# Mutations in a minibinder against a bacterial NmrA family protein

A tryptophan, set on a helix among several leucines, was the most distinctive residue of the site on this target, a bacterial NmrA family NAD(P)-binding protein. Neighboring strands and loops completed the surface offered to a 78-residue minibinder. All structures were computed, so every effect on binding was a prediction rather than a measurement.

Target sequence: MNATKETILVTGAGGNLGRLAIQWLLENYDGPIIAATRTPEKLSGLADHGVSVRHADFDQPETLADAFAGVQRLLLVSTDALEVLGQRITQHSNAIQAAVNAGVKHIVYTSFFNPEPGTANLTAGDHYSTEEAIKNSGLSYTILRSNLYAENLLQSLTHTVATGQ

Starting binder: MDFDKKYDITIEVDGPELNPEVLLLIVAIVRAIALQFASLNPEELEIDLILNDPDGKKKKATIKVDADKKIKFDFERR

In silico complex, binder last:
């Protein structure tokens, strides 16, 4: 059982999407799984299940070089940095460049349906820019576009404001 | 609108190659999306996964989340 399995890294592992993706991989993938997060101490329980937890701050590219070392397949979960214009694009660009530098074989990105530039939805433009960066990076890629409705995004933002977060 | 929460989600997969290892990663993310929406206790949740083959053929997988939040994948050709 020492066959080399490709190493999978999941970003945004502290969020709901990342956590659920890791849970599935643990049940269905027998190779190495890495959870990347800004706050690795909050995910220490994953280590009990054999998941390596690494520090990754998409605003600090040097952390990404260490985090992505040895990674063959990267699940890039789109970030939620919506408060500062352009921050999410920069974060994703840092991740894509770090993936290229680390020799990542394949990137899977969680995008939105119809990410055309110039739409009224600011998050759509971020996804379009990220998709173009991935396509121009030389990485093998898979882009997952979901048609999440604007009211679902607004509902998430409204919940955040109501909870004081 | 809140009392009639129905999610008919389409996820388009765009990429030059689909192989078993890539499909494993796709399933991990699609399932996570499905469970995230299922946690909102919708009246209906159905996700169509549209795979765009490099040769221009499209494949469709339908994902349904039942009352006990089990996810089932059905693949069909179009």
């Amino acid at each position: 059982m020492n066959a080399t399995k490709e190493t999978i890294l999941v970003t945004g592992a502290g969020g709901n999407l990342g956590r659920l993706a890791i849970q599935w991989l643990l049940e269905n993938y027998d190779g190495p799984i890495i959870a990347a997060t800004r706050t690795p101490e909050k995910l220490s329980g994953l280590a009990d299940h054999g998941v390596s937890v690494r520090h990754a701050d998409f605003d600090q590219p040097e952390t990404l070089a260490d985090a992505f070392a040895g990674v063959q397949r990267l699940l890039l979960v789109s970030t939620d940095a919506l408060e500062v214009l352009g921050q999410r694009i920069t974060q994703h660009s840092n991740a894509i460049q770090a993936a290229v530098n680390a020799g990542v074989k394949h990137i899977v990105y969680t995008s939105f349906f119809n990410p055309e530039p110039g739409t009224a939805n600011l998050t759509a433009g971020d996804h379009y820019s990220t998709e173009e960066a991935i396509k121009n990076s030389g990485l093998s890629y898979t882009i997952l576009r979901s048609n999440l409705y604007a009211e679902n995004l607004l509902q998430s933002l409204t919940h955040t404001v109501a909870t004081g977060q | 609108m809140d009392f009639d929460k129905k999610y008919d989600i389409t996820i388009e997969v765009d990429g030059p190659e689909l192989n078993p290892e890539v499909l494993l990663l796709i399933v991990a993310i699609v399932r996570a999306i499905a469970l995230q929406f299922a946690s909102l206790n919708p009246e209906e949740l159905e996700i169509d996964l549209i795979l765009n083959d490099p040769d221009g053929k499209k494949k469709k997988a339908t994902i349904k989340v039942d009352a006990d939040k089990k996810i089932k994948f059905d693949f069909e050709r179009r």

Each step added mutations to the current lead, the best design up to that point. Residues belong to the binder unless labeled as the target's.

## Step 1: Glu12→Arg + Pro16→Ser + Val22→Ser + Arg31→Leu

With these mutations, predicted binding weakened sharply, and the binder could no longer be placed reliably. Glu12 had formed a salt bridge with target Arg145, while Pro16, Val22 and Arg31 had rested against target Tyr141, His106 and Trp24, respectively. No single mutation could be blamed, and the starting design remained the current lead.

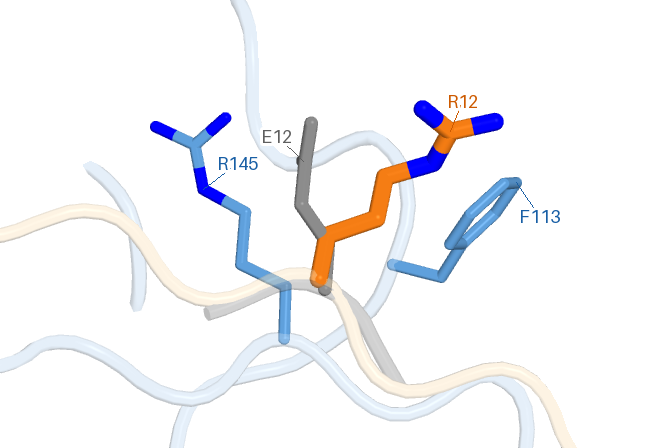
Glu12→Arg near target Phe113 and Arg145, with the old side chain in gray, the new one in orange and target residues in blue. Here and below, any dashes link polar atoms that lie close in one sampled model; the text follows the consensus of the predictions, so the two can differ.

## Step 2: Tyr7→Phe + Asn52→Val + Asp53→Leu

This set merited a look because it improved predicted binding. All three strand positions became more hydrophobic, but none touched the target consistently before or after. Gln36 gained a contact with target Leu17, so the benefit may have been indirect. The variant became the current lead.

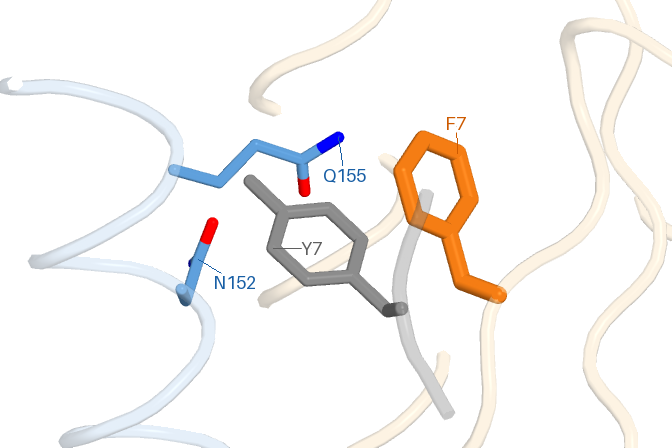
Tyr7→Phe, shown with target Asn152 and Gln155.

## Step 3: Ile33→Met + Pro54→Asp

This pair made predicted binding weaker. On the helix, Ile33 had only grazed target Leu17 and Ser146, whereas the longer methionine packed against target Leu17 and Thr110. Loop position 54 stayed off the interface. Contacts of Ile11 with target Leu144 and of Leu35 with target Leu20 disappeared, perhaps outweighing the gain. The pair was dropped.

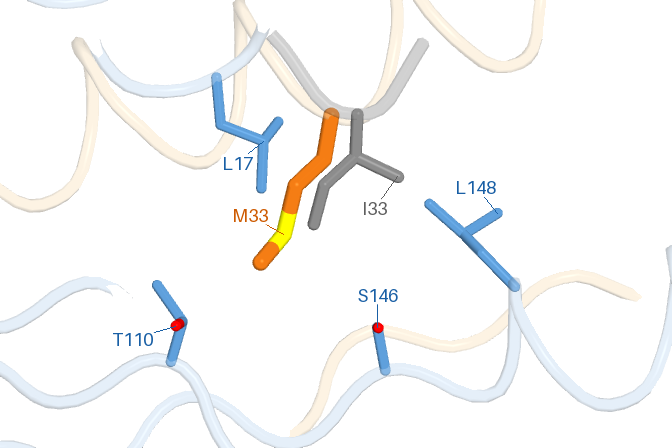
Ile33→Met among target Leu17, Thr110, Ser146 and Leu148.

## Step 4: Glu17→Ala + Glu21→Gln + Leu25→Ala + Phe37→Trp

For this combination, predicted affinity came out flat. Shortening Leu25 removed its packing with target Ile8, Leu25 and Val108, leaving only target Leu75, and Ala17 lost a faint contact with target Thr142. In possible compensation, Gln21 removed a like charge near target Glu6 and met target Tyr29. Trp37 preserved the contact with target Leu148, which Phe7 now also reached. Nothing was carried forward.

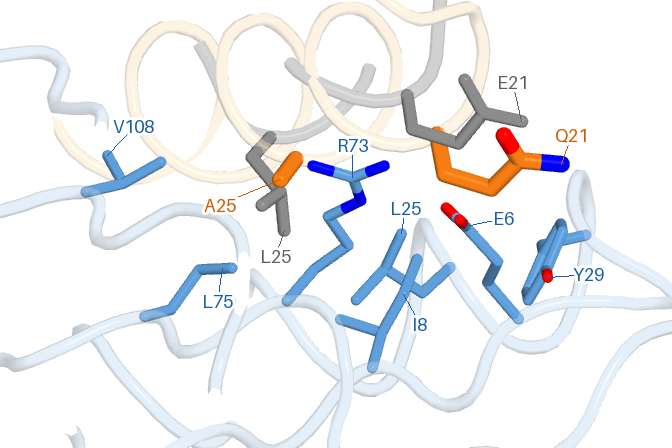
Leu25→Ala + Glu21→Gln with target Glu6, Ile8, Leu25, Tyr29, Leu75 and Val108.

## Step 5: Ile9→Val + Ala28→Leu

With the current lead as the baseline, this pair greatly lowered predicted affinity. The shorter Val9 only brushed target Leu148, where isoleucine had packed. Leu28 kept alanine's contacts with target Ala21 and Trp24 and added target Leu25, but the binder's own Leu25 lost that partner. Looser strand packing or crowding between the helices could have been responsible. Both mutations were discarded.

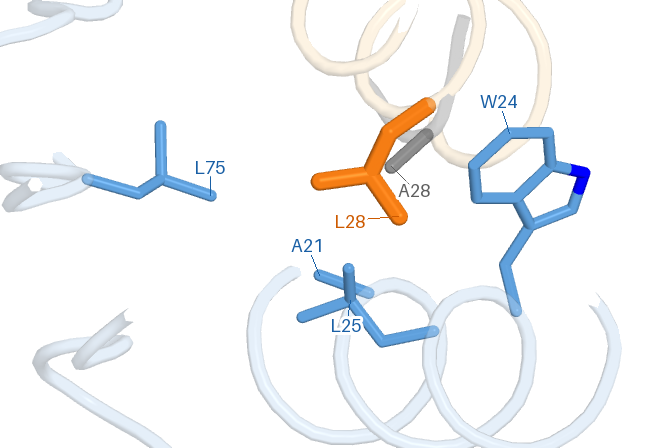
Ala28→Leu beside target Ala21, Trp24, Leu25 and Leu75.

## Step 6: Ile33→Met + Gln36→Glu + Leu51→Glu

Applied to the current lead, these mutations were predicted to be neutral for binding. In a shifted pose, Met33 packed against target Leu17 and Tyr149, Glu36 traded target Asn16 for target Ala150, and position 51 remained uninvolved. New contacts with target Phe113 may have balanced losses elsewhere, including that of Ile11 with target Leu144. The set was not kept.

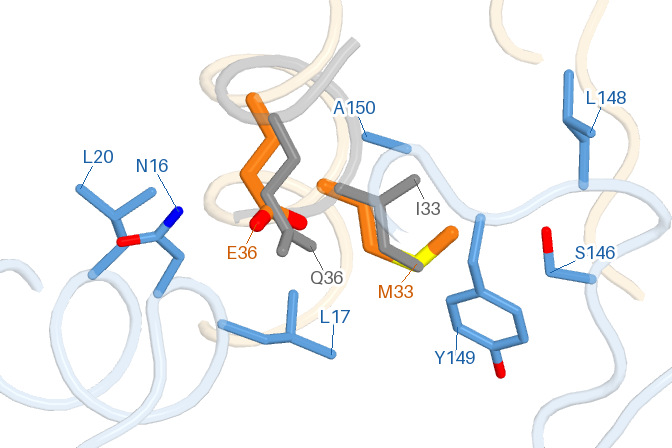
Gln36→Glu + Ile33→Met with target Asn16, Leu17, Tyr149 and Ala150.

## Step 7: Thr10→Gln + Glu21→Trp + Phe73→Met

With this set, predicted binding held steady. Gln10 retained the backbone pairing with target Asn147, and position 73 made no lasting contact. The large Trp21 ring covered target Ile8, Arg73, His106 and Val108, but the pose shifted and Val22, Leu25 and Ile26 lost packing. The new contacts apparently just replaced old ones, and the current lead stood.

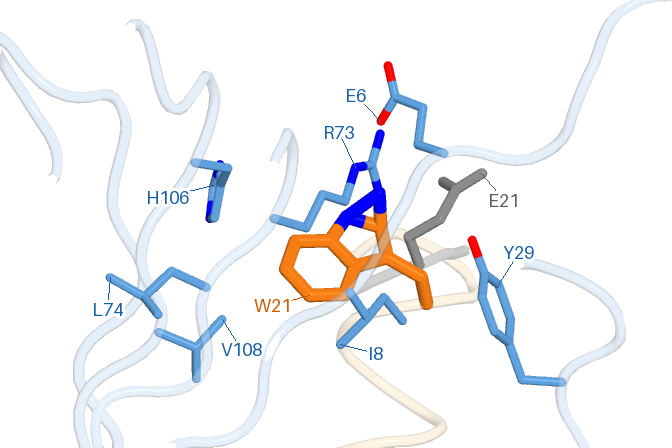
Glu21→Trp with target Glu6, Ile8, Arg73, His106 and Val108.

## Step 8: Glu12→Asp + Pro16→Ser + Ala28→Ser

This set merited a look because it left predicted binding about the same. Asp12, still acidic, kept the salt bridge with target Arg145, while its backbone paired with target Ile143. Ser16 gave up proline's packing against target Tyr141. Ser28 fitted against target Ala21, Trp24 and Leu25, suggesting that a small polar residue was tolerated there. None was retained.

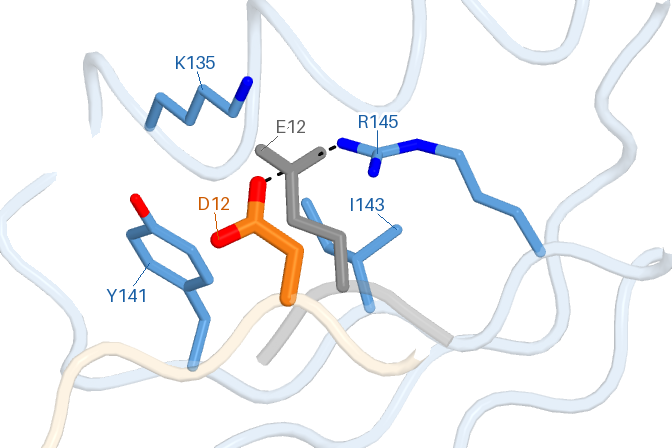
Glu12→Asp with target Lys135, Tyr141, Ile143 and Arg145, the old binder overlaid on the new pose.

## Step 9: Gly15→Gln + Leu40→Val

This pair made predicted binding stronger. Loop position 15 merely exchanged a glancing contact with target Tyr141 for one with target Ser140, and helix position 40 had no steady partner. The gain may instead have come from a shift in pose: Glu21 hydrogen-bonded to target Tyr29, Ile71 reached target Trp24, and Val30 replaced Ile29 against target Leu144. The variant became the current lead.

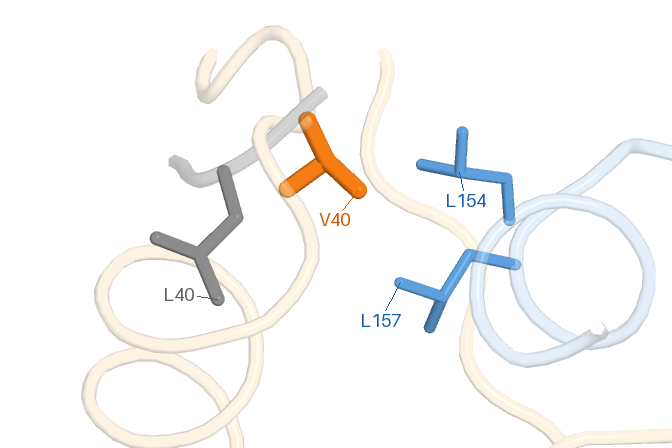
Leu40→Val with target Leu154 and Leu157, the old binder overlaid on the new pose.

## Step 10: Ala34→Val + Ala38→Val + Asp48→Ser + Ile71→Glu

For these mutations, the affinity prediction was essentially flat. Positions 34, 38 and 48 lay outside the interface throughout. Glu71, on the fourth strand, lost isoleucine's packing against target Trp24, which suggested that this contact was dispensable. The current lead was unchanged.

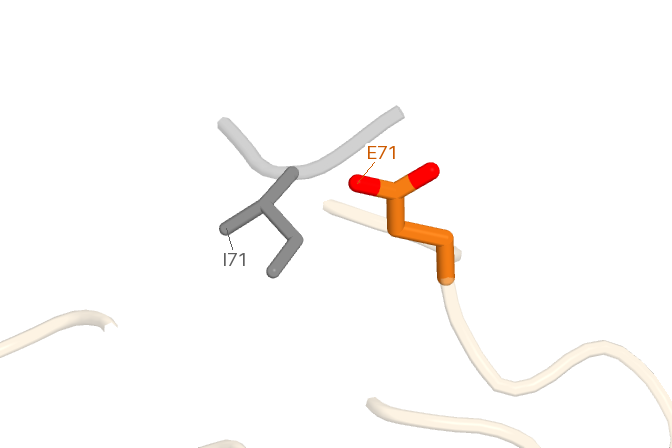
Ile71→Glu, with the old binder overlaid on the new pose and no target residue near enough to draw.

## Step 11: Phe37→Leu + Ala38→Gly + Glu46→Arg + Ile71→Asp

Relative to the current lead, this combination kept predicted affinity at baseline. Leu37 lost the contact with target Leu148 and Asp71 that with target Trp24, while positions 38 and 46 stayed clear. New packing of Glu12 against target Tyr141 and Ile29 against target Leu144 may have compensated. The set was not adopted.

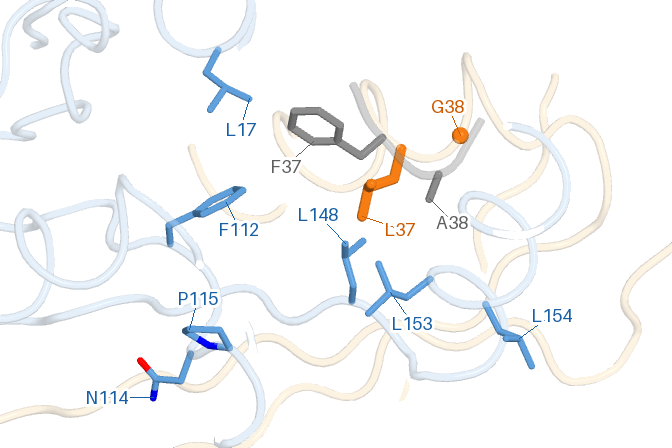
Phe37→Leu + Ala38→Gly with target Leu17, Phe112, Leu148 and Leu153.

## Step 12: Asn19→Ser + Ile33→Met + Gln36→Glu + Leu45→Ile

Applied to the current lead, these mutations were predicted to benefit binding. Both helix positions kept target Leu17, while Met33 added target Thr110 and Glu36 hydrogen-bonded to target Tyr149. Ser19 loosened a loop contact with target Arg73, and position 45 had no partner. Met33 and Glu36 had appeared together without benefit in step 6, so any contribution from them probably depended on context. All four were carried forward.

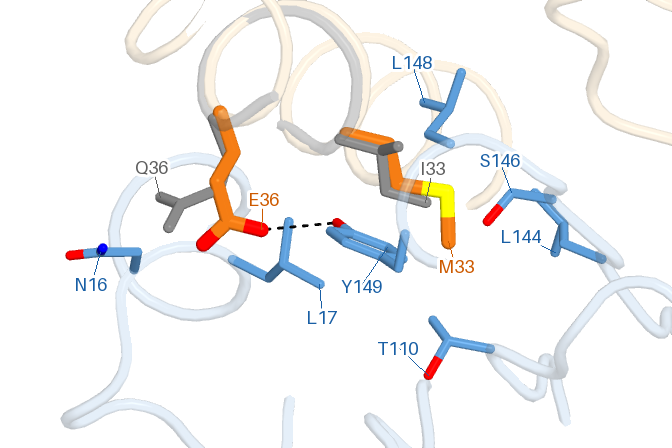
Ile33→Met + Gln36→Glu with target Asn16, Leu17, Thr110 and Tyr149.

## Step 13: Leu51→Glu + Ala67→Lys + Asp74→Arg

With these mutations, predicted binding weakened severely. None of the positions engaged the target before or after. Glu12 came near the like-charged target Glu131, but the contacts did not explain so large a loss. The set was rejected.

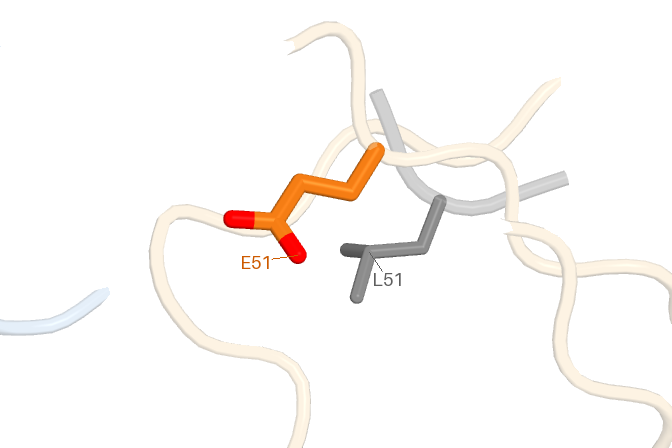
Leu51→Glu, with the old binder overlaid on the new pose and no target residue within drawing range.

## Step 14: Ile11→Phe + Leu25→Lys + Ala28→Gln + Met33→His

This set merited a look because it badly impaired predicted binding, leaving no dependable model of the complex. Ile11 had lain against target Leu144, Leu25 among target Ile8, Leu75 and Val108, Ala28 against target Trp24, and Met33 against target Leu17. Added charge, polarity and bulk probably suited these nonpolar surfaces poorly, although no mutation was tested alone. None was kept.

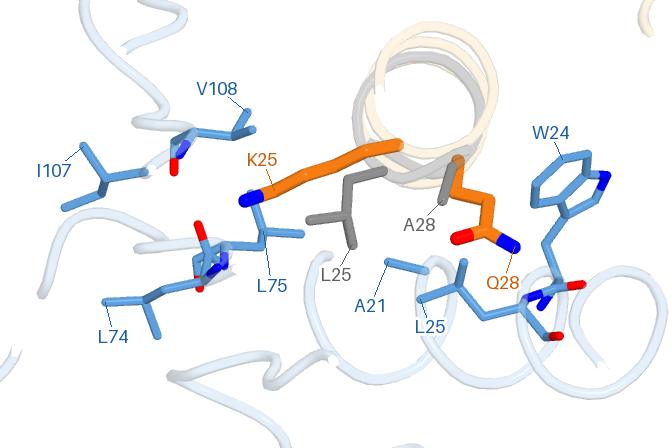
Leu25→Lys + Ala28→Gln with target Ala21, Trp24, Leu25, Leu75 and Val108, the variant overlaid on the earlier pose.

## Step 15: Phe7→Thr + Glu12→Arg + Glu21→Leu

These mutations made predicted binding little different. Thr7 still touched target Leu148. Arg12 lost the salt bridges with target Lys135 and Arg145 but kept its backbone pairing with target Ile143. Leu21 removed the like charge near target Glu6 and packed against target Ile8, Tyr29 and Arg73, possibly offsetting that loss. Glu12→Arg alone therefore seemed unlikely to explain step 1. The current lead stood.

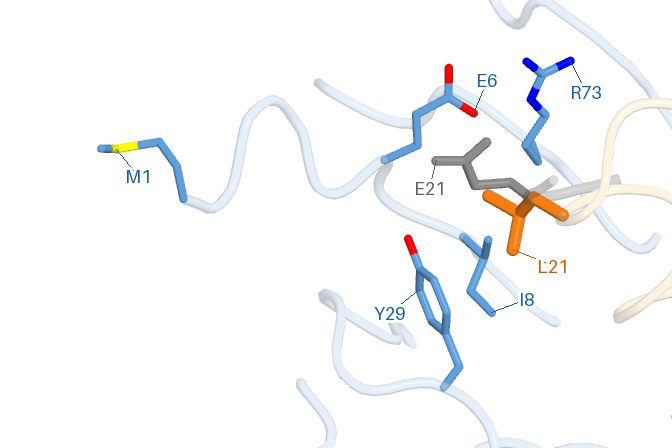
Glu21→Leu with target Glu6, Ile8, Tyr29 and Arg73.

## The resulting design

The best design came from step 12 and also carried the mutations of steps 2 and 9. It was predicted to bind far better than the start, with a confidently modeled interface.

Final binder: MDFDKKFDITIEVDQPELSPEVLLLIVAIVRAMALEFASVNPEEIEIDLILVLPDGKKKKATIKVDADKKIKFDFERR

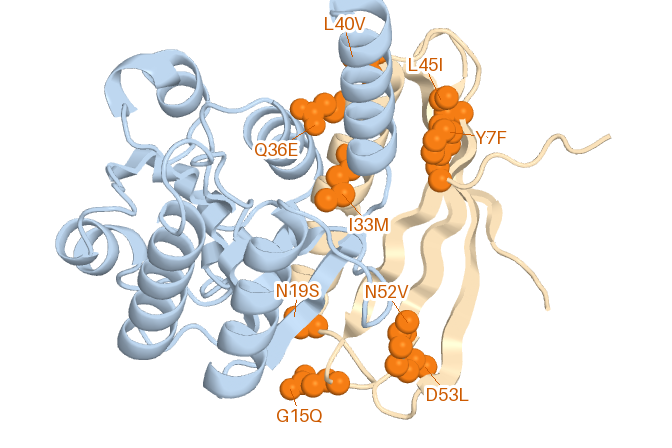
The final complex, with the target in pale blue, the binder in pale orange and side chains that differ from the start as orange spheres.

## What the target favored

The predictions favored a strand and a helix working together. Binder positions 8, 10, 12 and 14 paired through their backbones with target Asn147, Arg145, Ile143 and Tyr141, while hydrophobic Ile9 and Ile11 covered target Leu144. An acid at position 12 complemented target Lys135 and Arg145 but appeared replaceable.

On the helix, the favored arrangement placed aliphatic Leu25 and Ile29 against the target's strands, a small residue at 28 beside target Trp24, and Leu24, Val27 and Arg31 around that ring. Ala32, Met33 and Leu35 covered target Leu17 and Leu20, with Glu36 hydrogen-bonding to target Tyr149. Positions 21 and 37 accepted varied side chains.

The predictions argued against combinations that put bulk at 28, trimmed Ile9 or placed a charge at 25. Extra contacts did not reliably help, and mutations away from the interface could not be assumed harmless.